The surface covered by the binder is a nonpolar patch of helices and strands, bordered by loops rich in acidic residues. It belongs to an actinomycete protein of the Fe-S metabolism associated domain subfamily.

Target sequence: MPPSIPLALAEIIDDFQALEEKERLQLLLEFSRTLPPLPDRLANHLELLEQVVECQSPLFLTIEKADDGAVQLFFSAPAEAPTTRGFASVLYEGLNGRSVAEILAVPDDMPENSV

The binder is a 67-residue miniprotein with two helices, and it starts without a confidently placed pose.

Starting sequence: NELKRLIDKVETFFGLVFGYPMNHIIYRIKLSLVKDDPELKEKIKEEYKKFKKKFEKKFEKFLKKLQ

Folding the sequences together gives this model.
Amino acid sequence: MPPSIPLALAEIIDDFQALEEKERLQLLLEFSRTLPPLPDRLANHLELLEQVVECQSPLFLTIEKADDGAVQLFFSAPAEAPTTRGFASVLYEGLNGRSVAEILAVPDDMPENSV
Amino acid sequence: NELKRLIDKVETFFGLVFGYPMNHIIYRIKLSLVKDDPELKEKIKEEYKKFKKKFEKKFEKFLKKLQ
């Protein structure tokens, strides 16, 4: 039976669900601090990234596939938007390196249940 | 106990706000992964529309409770 959520992401969601709402904000801010910076080739050329315009804060995203088919995620969000950075960091930690099929299998209403 | 009810409302609001941005970012990741497959792209868009409608209804109900 294929999993619908990669194990790493499911564990992060469990960590959030075990916390009260204000503790969830604190954990999210911790993730914000760990978001990997863009490599120089992207950091100096943000026109190569797509802006997620529906977010309240600027969030930029691009995706590359490694030679083995693993998906590589690249996020940029300003330090002044730590919750947006935190969401991106959670998804980076949970999805980076997964296959296209694994990422497409993630349900659309995930972390809706974390409330 | 008015203070406790206010704290509960603030905590419920943050839960709603966190759920929507996470799912939107996942949606954008999925769209980027399938940009060369228009049929699958449209399927992902339709599924996300259903999620948005569900979320908007939950958010409207939460806002009415604040009044």

All structures and effects here come from comparing computed predictions, not from measurement. Each step mutates the parent sequence, meaning the best design so far. Mutations always refer to the binder.

## Step 1: Met22Gln

Binding to the target under Met22Gln is predicted to be impaired. A nonpolar side chain in the first helix becomes polar, but neither version has a reliable pose, so contacts cannot explain the loss. The parent stays.

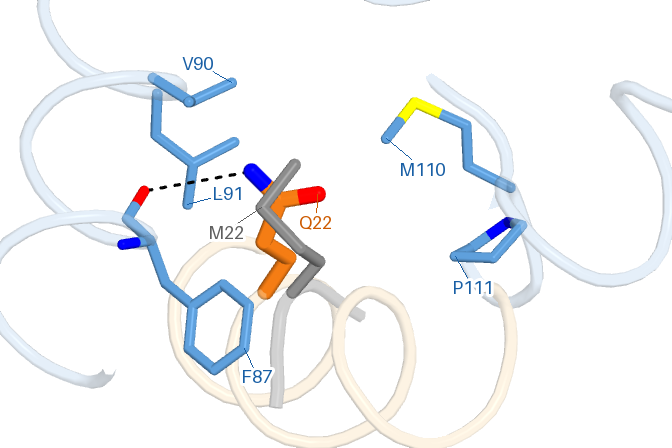
Met22Gln near target Phe87, Val90 and Leu91, with the old side chain gray, the new one orange and target residues blue. Here and below, any dashes link polar atoms that lie close in one sampled model; some don't hold up in repeat predictions, and the text doesn't count them.

## Step 2: Ile29Arg

Per the model, Ile29Arg probably lowers affinity. Placement remains uncertain, so any penalty for putting a charge at this nonpolar first-helix position is conjecture. Ile29 stays.

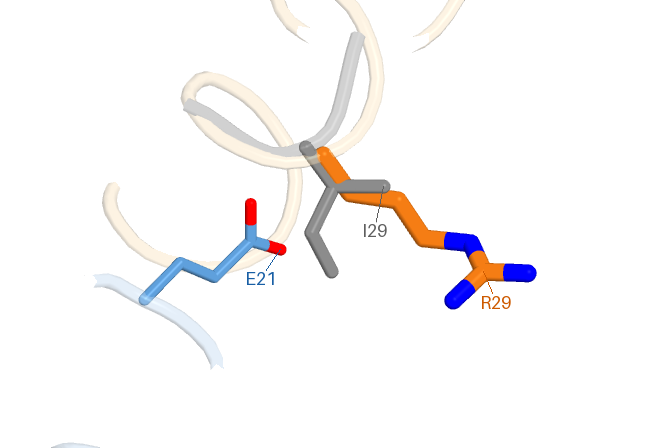
Ile29Arg near target Glu21, with the old binder laid onto the new pose.

## Step 3: Arg28Leu + Lys30Leu

Under Arg28Leu + Lys30Leu, predicted binding is worse. The first helix loses positive charge, which might matter against an acidic target, but there is no dependable pose to support that reading. Both mutations are dropped.

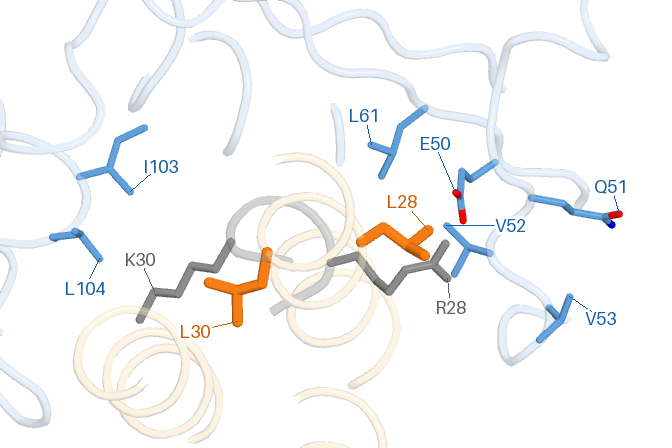
Arg28Leu + Lys30Leu with target Glu50, Val52, Leu61 and Leu104.

## Step 4: Phe51Thr

With the parent sequence as the baseline, Phe51Thr keeps predicted affinity about level. Removing this ring from the second helix leaves the pose unresolved, and the parent is retained.

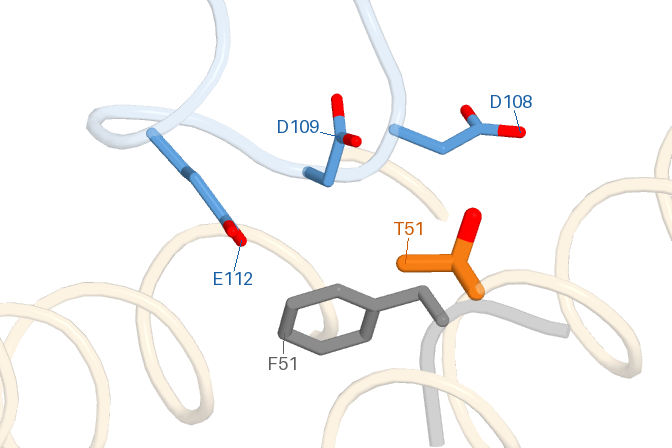
Phe51Thr beside target Asp108, Asp109 and Glu112.

## Step 5: Phe18Asn

The computed consequence of Phe18Asn for complex formation is a gain. The binder now takes a definable pose, although Asn18, in the first helix, makes no steady contact with the target. The benefit may therefore come from removing an obstructive ring. This variant becomes the parent.

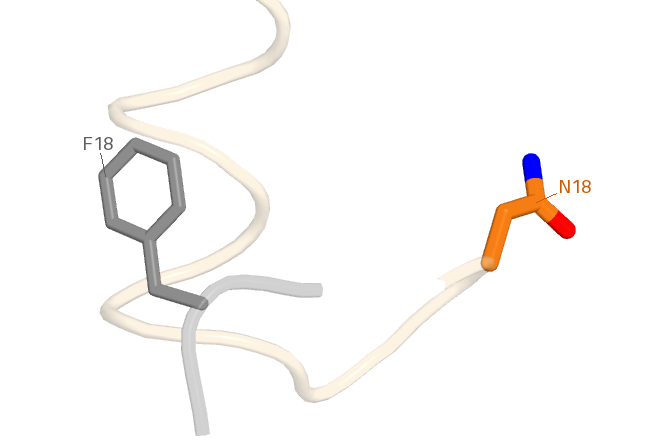
Phe18Asn, with the old binder laid onto the new pose and no target residue close enough to draw.

## Step 6: Pro21Ile + Arg28Tyr

Binding under Pro21Ile + Arg28Tyr is predicted to be greatly improved. Ile21 rests against target Phe87, as the proline did, and probably suits the first helix better because it restores a backbone hydrogen-bond donor. Tyr28 keeps the arginine's contact with target Val52 but gives up salt bridges to Glu50 and Glu54 and a hydrogen bond to the Gln51 backbone.

The pose shifts, bringing binder Asn18 onto target Phe87 and binder Met22 onto target Val115. Neither mutation can be credited alone, and both are carried forward.

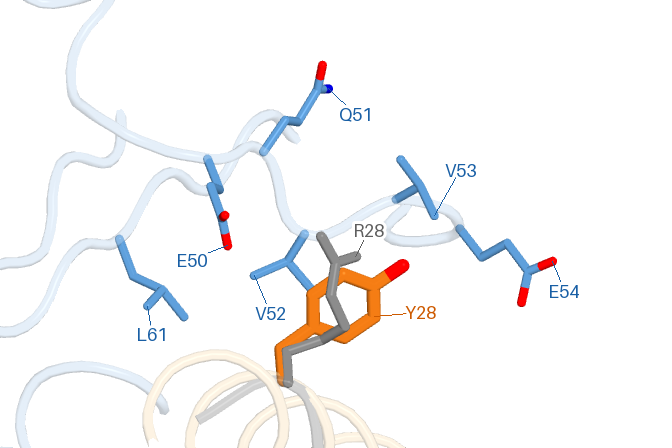
Arg28Tyr with target Glu50, Gln51, Val52 and Glu54.

## Step 7: Phe51Thr + Lys54His

Per the model, Phe51Thr + Lys54His probably lowers affinity sharply. In the second helix, Phe51 lies against target Asp108 and Asp109, whereas threonine reaches only Asp108. His54 gains a hydrogen bond to target Glu112, but binder Lys30 loses contact with target Val106.

Less coverage and less positive charge beside this acidic loop could both contribute. Step 4 does not clear the threonine, since that binder had no settled pose. The parent stays.

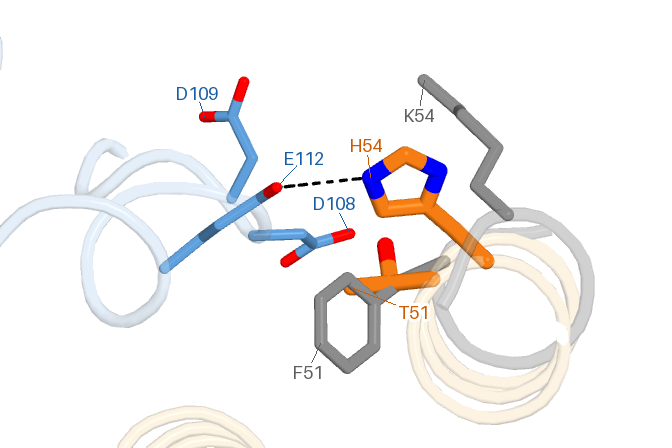
Phe51Thr + Lys54His facing target Asp108, Asp109 and Glu112.

## Step 8: Glu11Lys + Ile29Val

Under Glu11Lys + Ile29Val, modelled binding is far worse, and the binder can no longer be placed reliably. In the parent, Glu11 touches target Glu21, while Ile29 sits against target Phe75 and Leu91. The shorter valine may underfill that nonpolar site, though this pair cannot separate the causes. Neither mutation is kept.

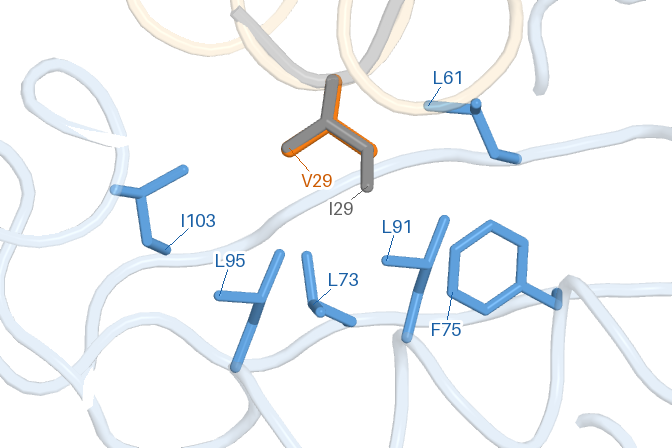
Ile29Val among target Leu61, Leu73, Phe75 and Leu91.

## Step 9: Gly15Arg + Ser32Leu + Glu47Arg

Relative to the parent sequence, Gly15Arg + Ser32Leu + Glu47Arg raises predicted affinity. Gly15 only grazes target Asn113, whereas Arg15 forms a salt bridge with target Glu21, despite the nearby positive charge of target Arg24. Leu32 extends the serine's contact with target Ile63 along the strand to Leu61 and Thr62. In the second helix, Arg47 replaces a like-charge approach to target Asp108 with a salt bridge.

Each change is chemically plausible, but their shares are unknown. All three enter the parent.

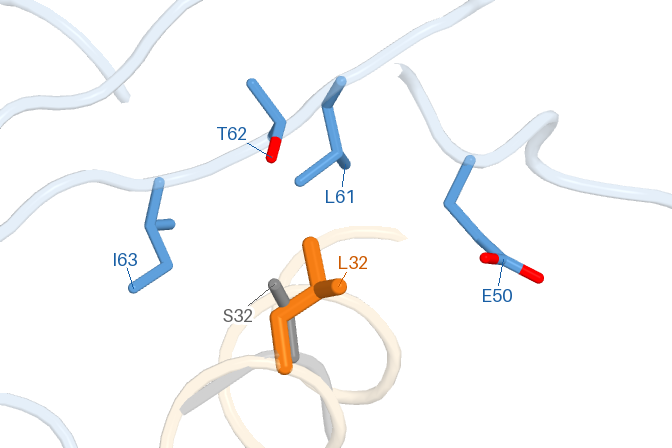
Ser32Leu with target Glu50, Leu61, Thr62 and Ile63.

## Step 10: Ile26Phe + Ile29Val + Leu32Thr

For Ile26Phe + Ile29Val + Leu32Thr, the computed consequence is a loss. Phe26 keeps the isoleucine's contacts with target Leu91, Val106 and Met110 and adds Leu95 and Pro111. Val29 touches target Phe75 instead of Leu61, and Thr32 meets the same strand residues as leucine with less nonpolar surface.

Touching more residues need not mean fitting better: the ring may crowd its site while the smaller side chains underfill theirs. The parent stays.

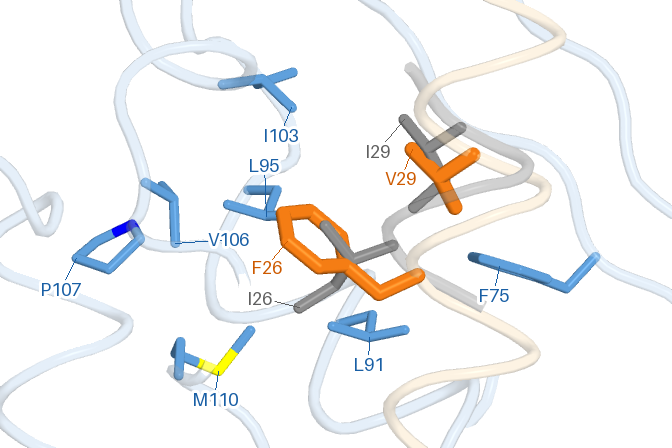
Ile26Phe + Ile29Val with target Phe75, Leu91, Leu95, Val106 and Met110.

## Step 11: His24Val

Predicted binding under His24Val is essentially preserved. Valine still touches target Glu54 but cannot make the histidine's hydrogen bond to the Val53 backbone. Binder Tyr28 gains a hydrogen bond to target Glu54 as binder Tyr20 and Lys52 lose their polar links to it, suggesting that this edge can exchange partners. His24 is retained.

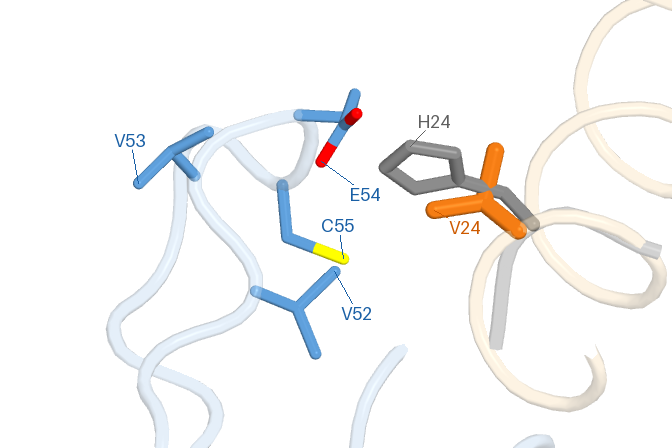
His24Val beside target Val52, Val53, Glu54 and Cys55.

## Step 12: Glu11Lys + Ile26Val + Phe51Tyr

Per the model, Glu11Lys + Ile26Val + Phe51Tyr probably boosts affinity. Lys11 removes a like-charge approach to target Glu21 and forms a salt bridge with target Glu20. Val26 keeps target Leu91 and Val106 but releases Met110, while binder Ile29 gains target Leu73. Tyr51 covers target Asp108 as well as Asp109, where the parent's phenylalanine touches only the latter.

All three are carried forward. Lysine is evidently tolerated here, which points toward Ile29Val as the problem in step 8, although the background differs.

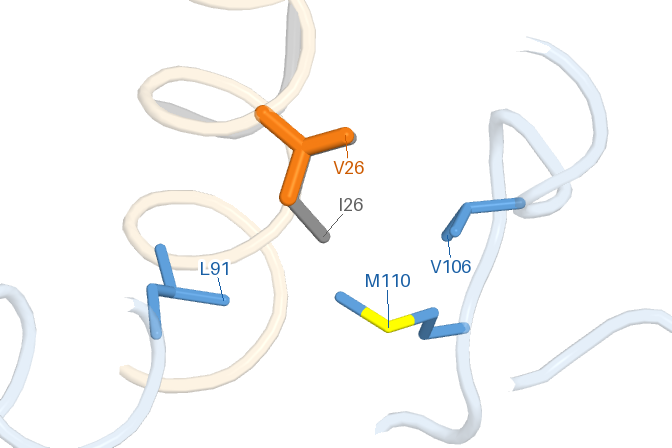
Ile26Val with target Leu91, Val106 and Met110.

## Step 13: Gly19Ser + Lys41Trp

Under Gly19Ser + Lys41Trp, modelled binding is about the same. Ser19 settles against target Glu112, which glycine only brushes, while binder Asn23 loses packing against target Met110. Position 41, in the second helix, makes no lasting target contact with either side chain. The parent stays.

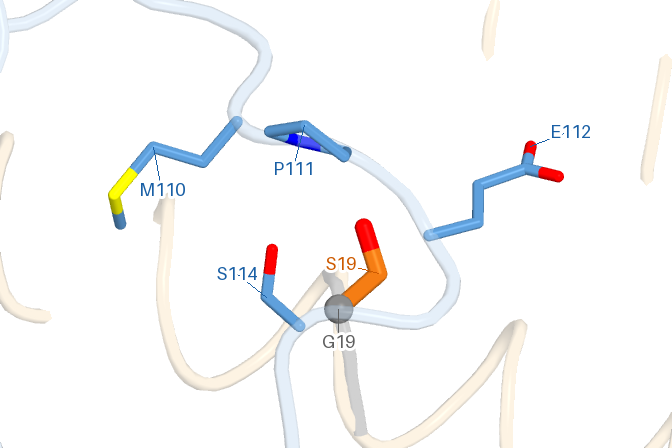
Gly19Ser near target Met110, Pro111, Glu112 and Ser114.

## Step 14: Asn18Tyr + Val34Tyr + Tyr51Asn

Against the parent baseline, Asn18Tyr + Val34Tyr + Tyr51Asn lowers predicted affinity greatly, and no reliable pose remains. In the parent, Asn18 meets target Phe87 and Val115, Val34 meets target Leu104, and Tyr51 covers target Asp108 and Asp109. A ring at binder position 18 again coincides with an unresolved pose, suggesting limited room, but the other mutations may share the blame. None is kept.

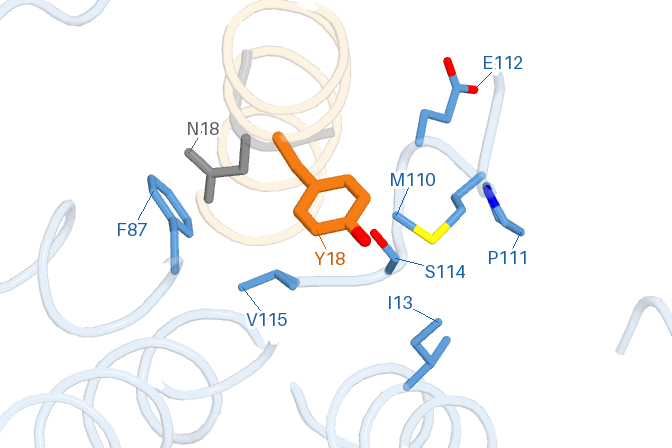
Asn18Tyr near target Phe87, Met110 and Val115, with the variant laid onto the earlier design's pose.

## Step 15: Arg15His + Asn23Met + Lys52His

The predicted consequence of Arg15His + Asn23Met + Lys52His is weaker binding. His15 hydrogen-bonds to target Glu21 in place of the arginine's salt bridge. Met23 touches target Pro111 but abandons the asparagine's contacts with Asp108 through Met110, including a backbone hydrogen bond. His52 loses the lysine's salt bridge to target Glu54 and finds no steady partner. These polar losses plausibly add up, and the parent stays.

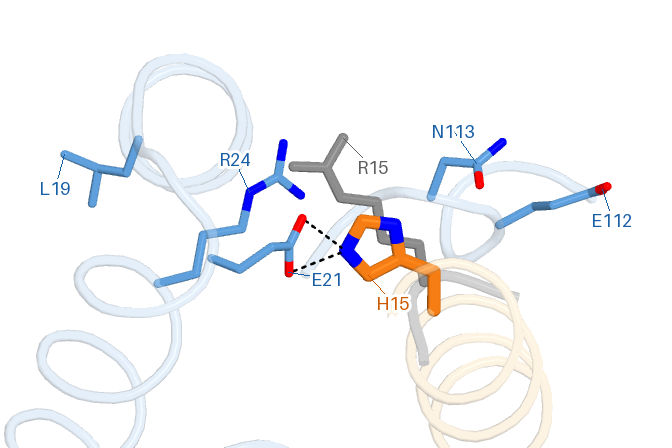
Arg15His with target Glu21, Arg24, Glu112 and Asn113.

## Step 16: Met22Phe + His24Val + Phe59Leu

Binding under Met22Phe + His24Val + Phe59Leu is predicted to be roughly unchanged. Phe22 keeps the methionine's contacts with target Phe87, Val90, Leu91 and Val115 and adds Met110. Val24 again loses the hydrogen bond to target Val53, and neither side chain at binder position 59 engages the target steadily. The parent is retained.

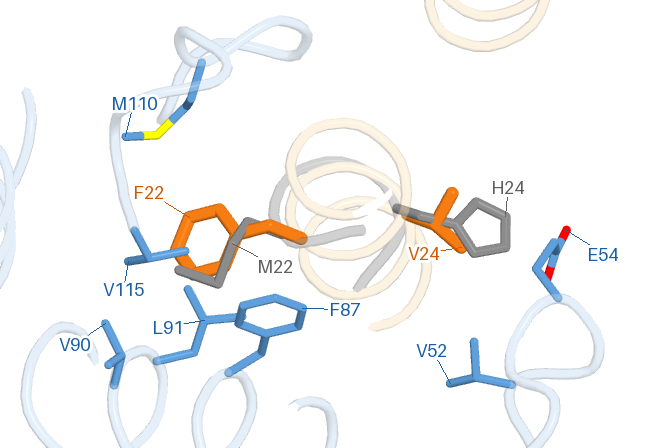
Met22Phe + His24Val with target Glu54, Phe87, Val90, Leu91 and Val115.

## What the target favors

The best design comes from step 12. It has a confident modelled interface and is predicted to bind far better than the starting sequence.

Final sequence: NELKRLIDKVKTFFRLVNGYIMNHIVYYIKLLLVKDDPELKEKIKERYKKYKKKFEKKFEKFLKKLQ

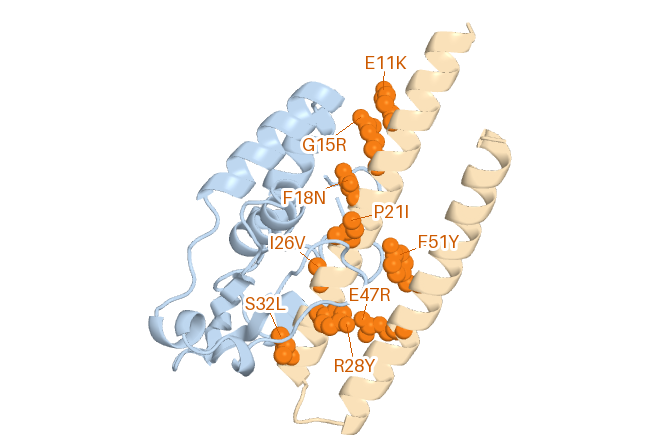
The whole final complex, with the target pale blue, the binder pale orange and side chains that differ from the start as orange spheres.

The predictions favor a first helix that presents nonpolar side chains to the central patch. Binder Ile21 and Met22 meet target Phe87, while binder Ile25 and Val26 meet target Leu91. Binder Ile29, Leu32 and Leu33 cover the strands around target Leu61, Ile63 and Leu73, and binder Tyr28 lies against target Val52.

At the acidic rim, they favor positive side chains: binder Lys11 and Arg15 for target Glu20 and Glu21, Lys30 and Arg47 for target Asp108, Lys52 for target Glu54, and Lys58 for target Glu112. Binder Asn23 and an aromatic residue at position 51 also suit the loop around target Asp108.

Binder position 24 accepts histidine or valine, and position 22 appears to accept a ring. The predictions argue against a ring at binder position 18, a shorter or charged residue at 29, a small residue at 51, and acidic side chains facing the rim. Most of these preferences come from grouped mutations, so they are firmer as a pattern than as rules for single positions.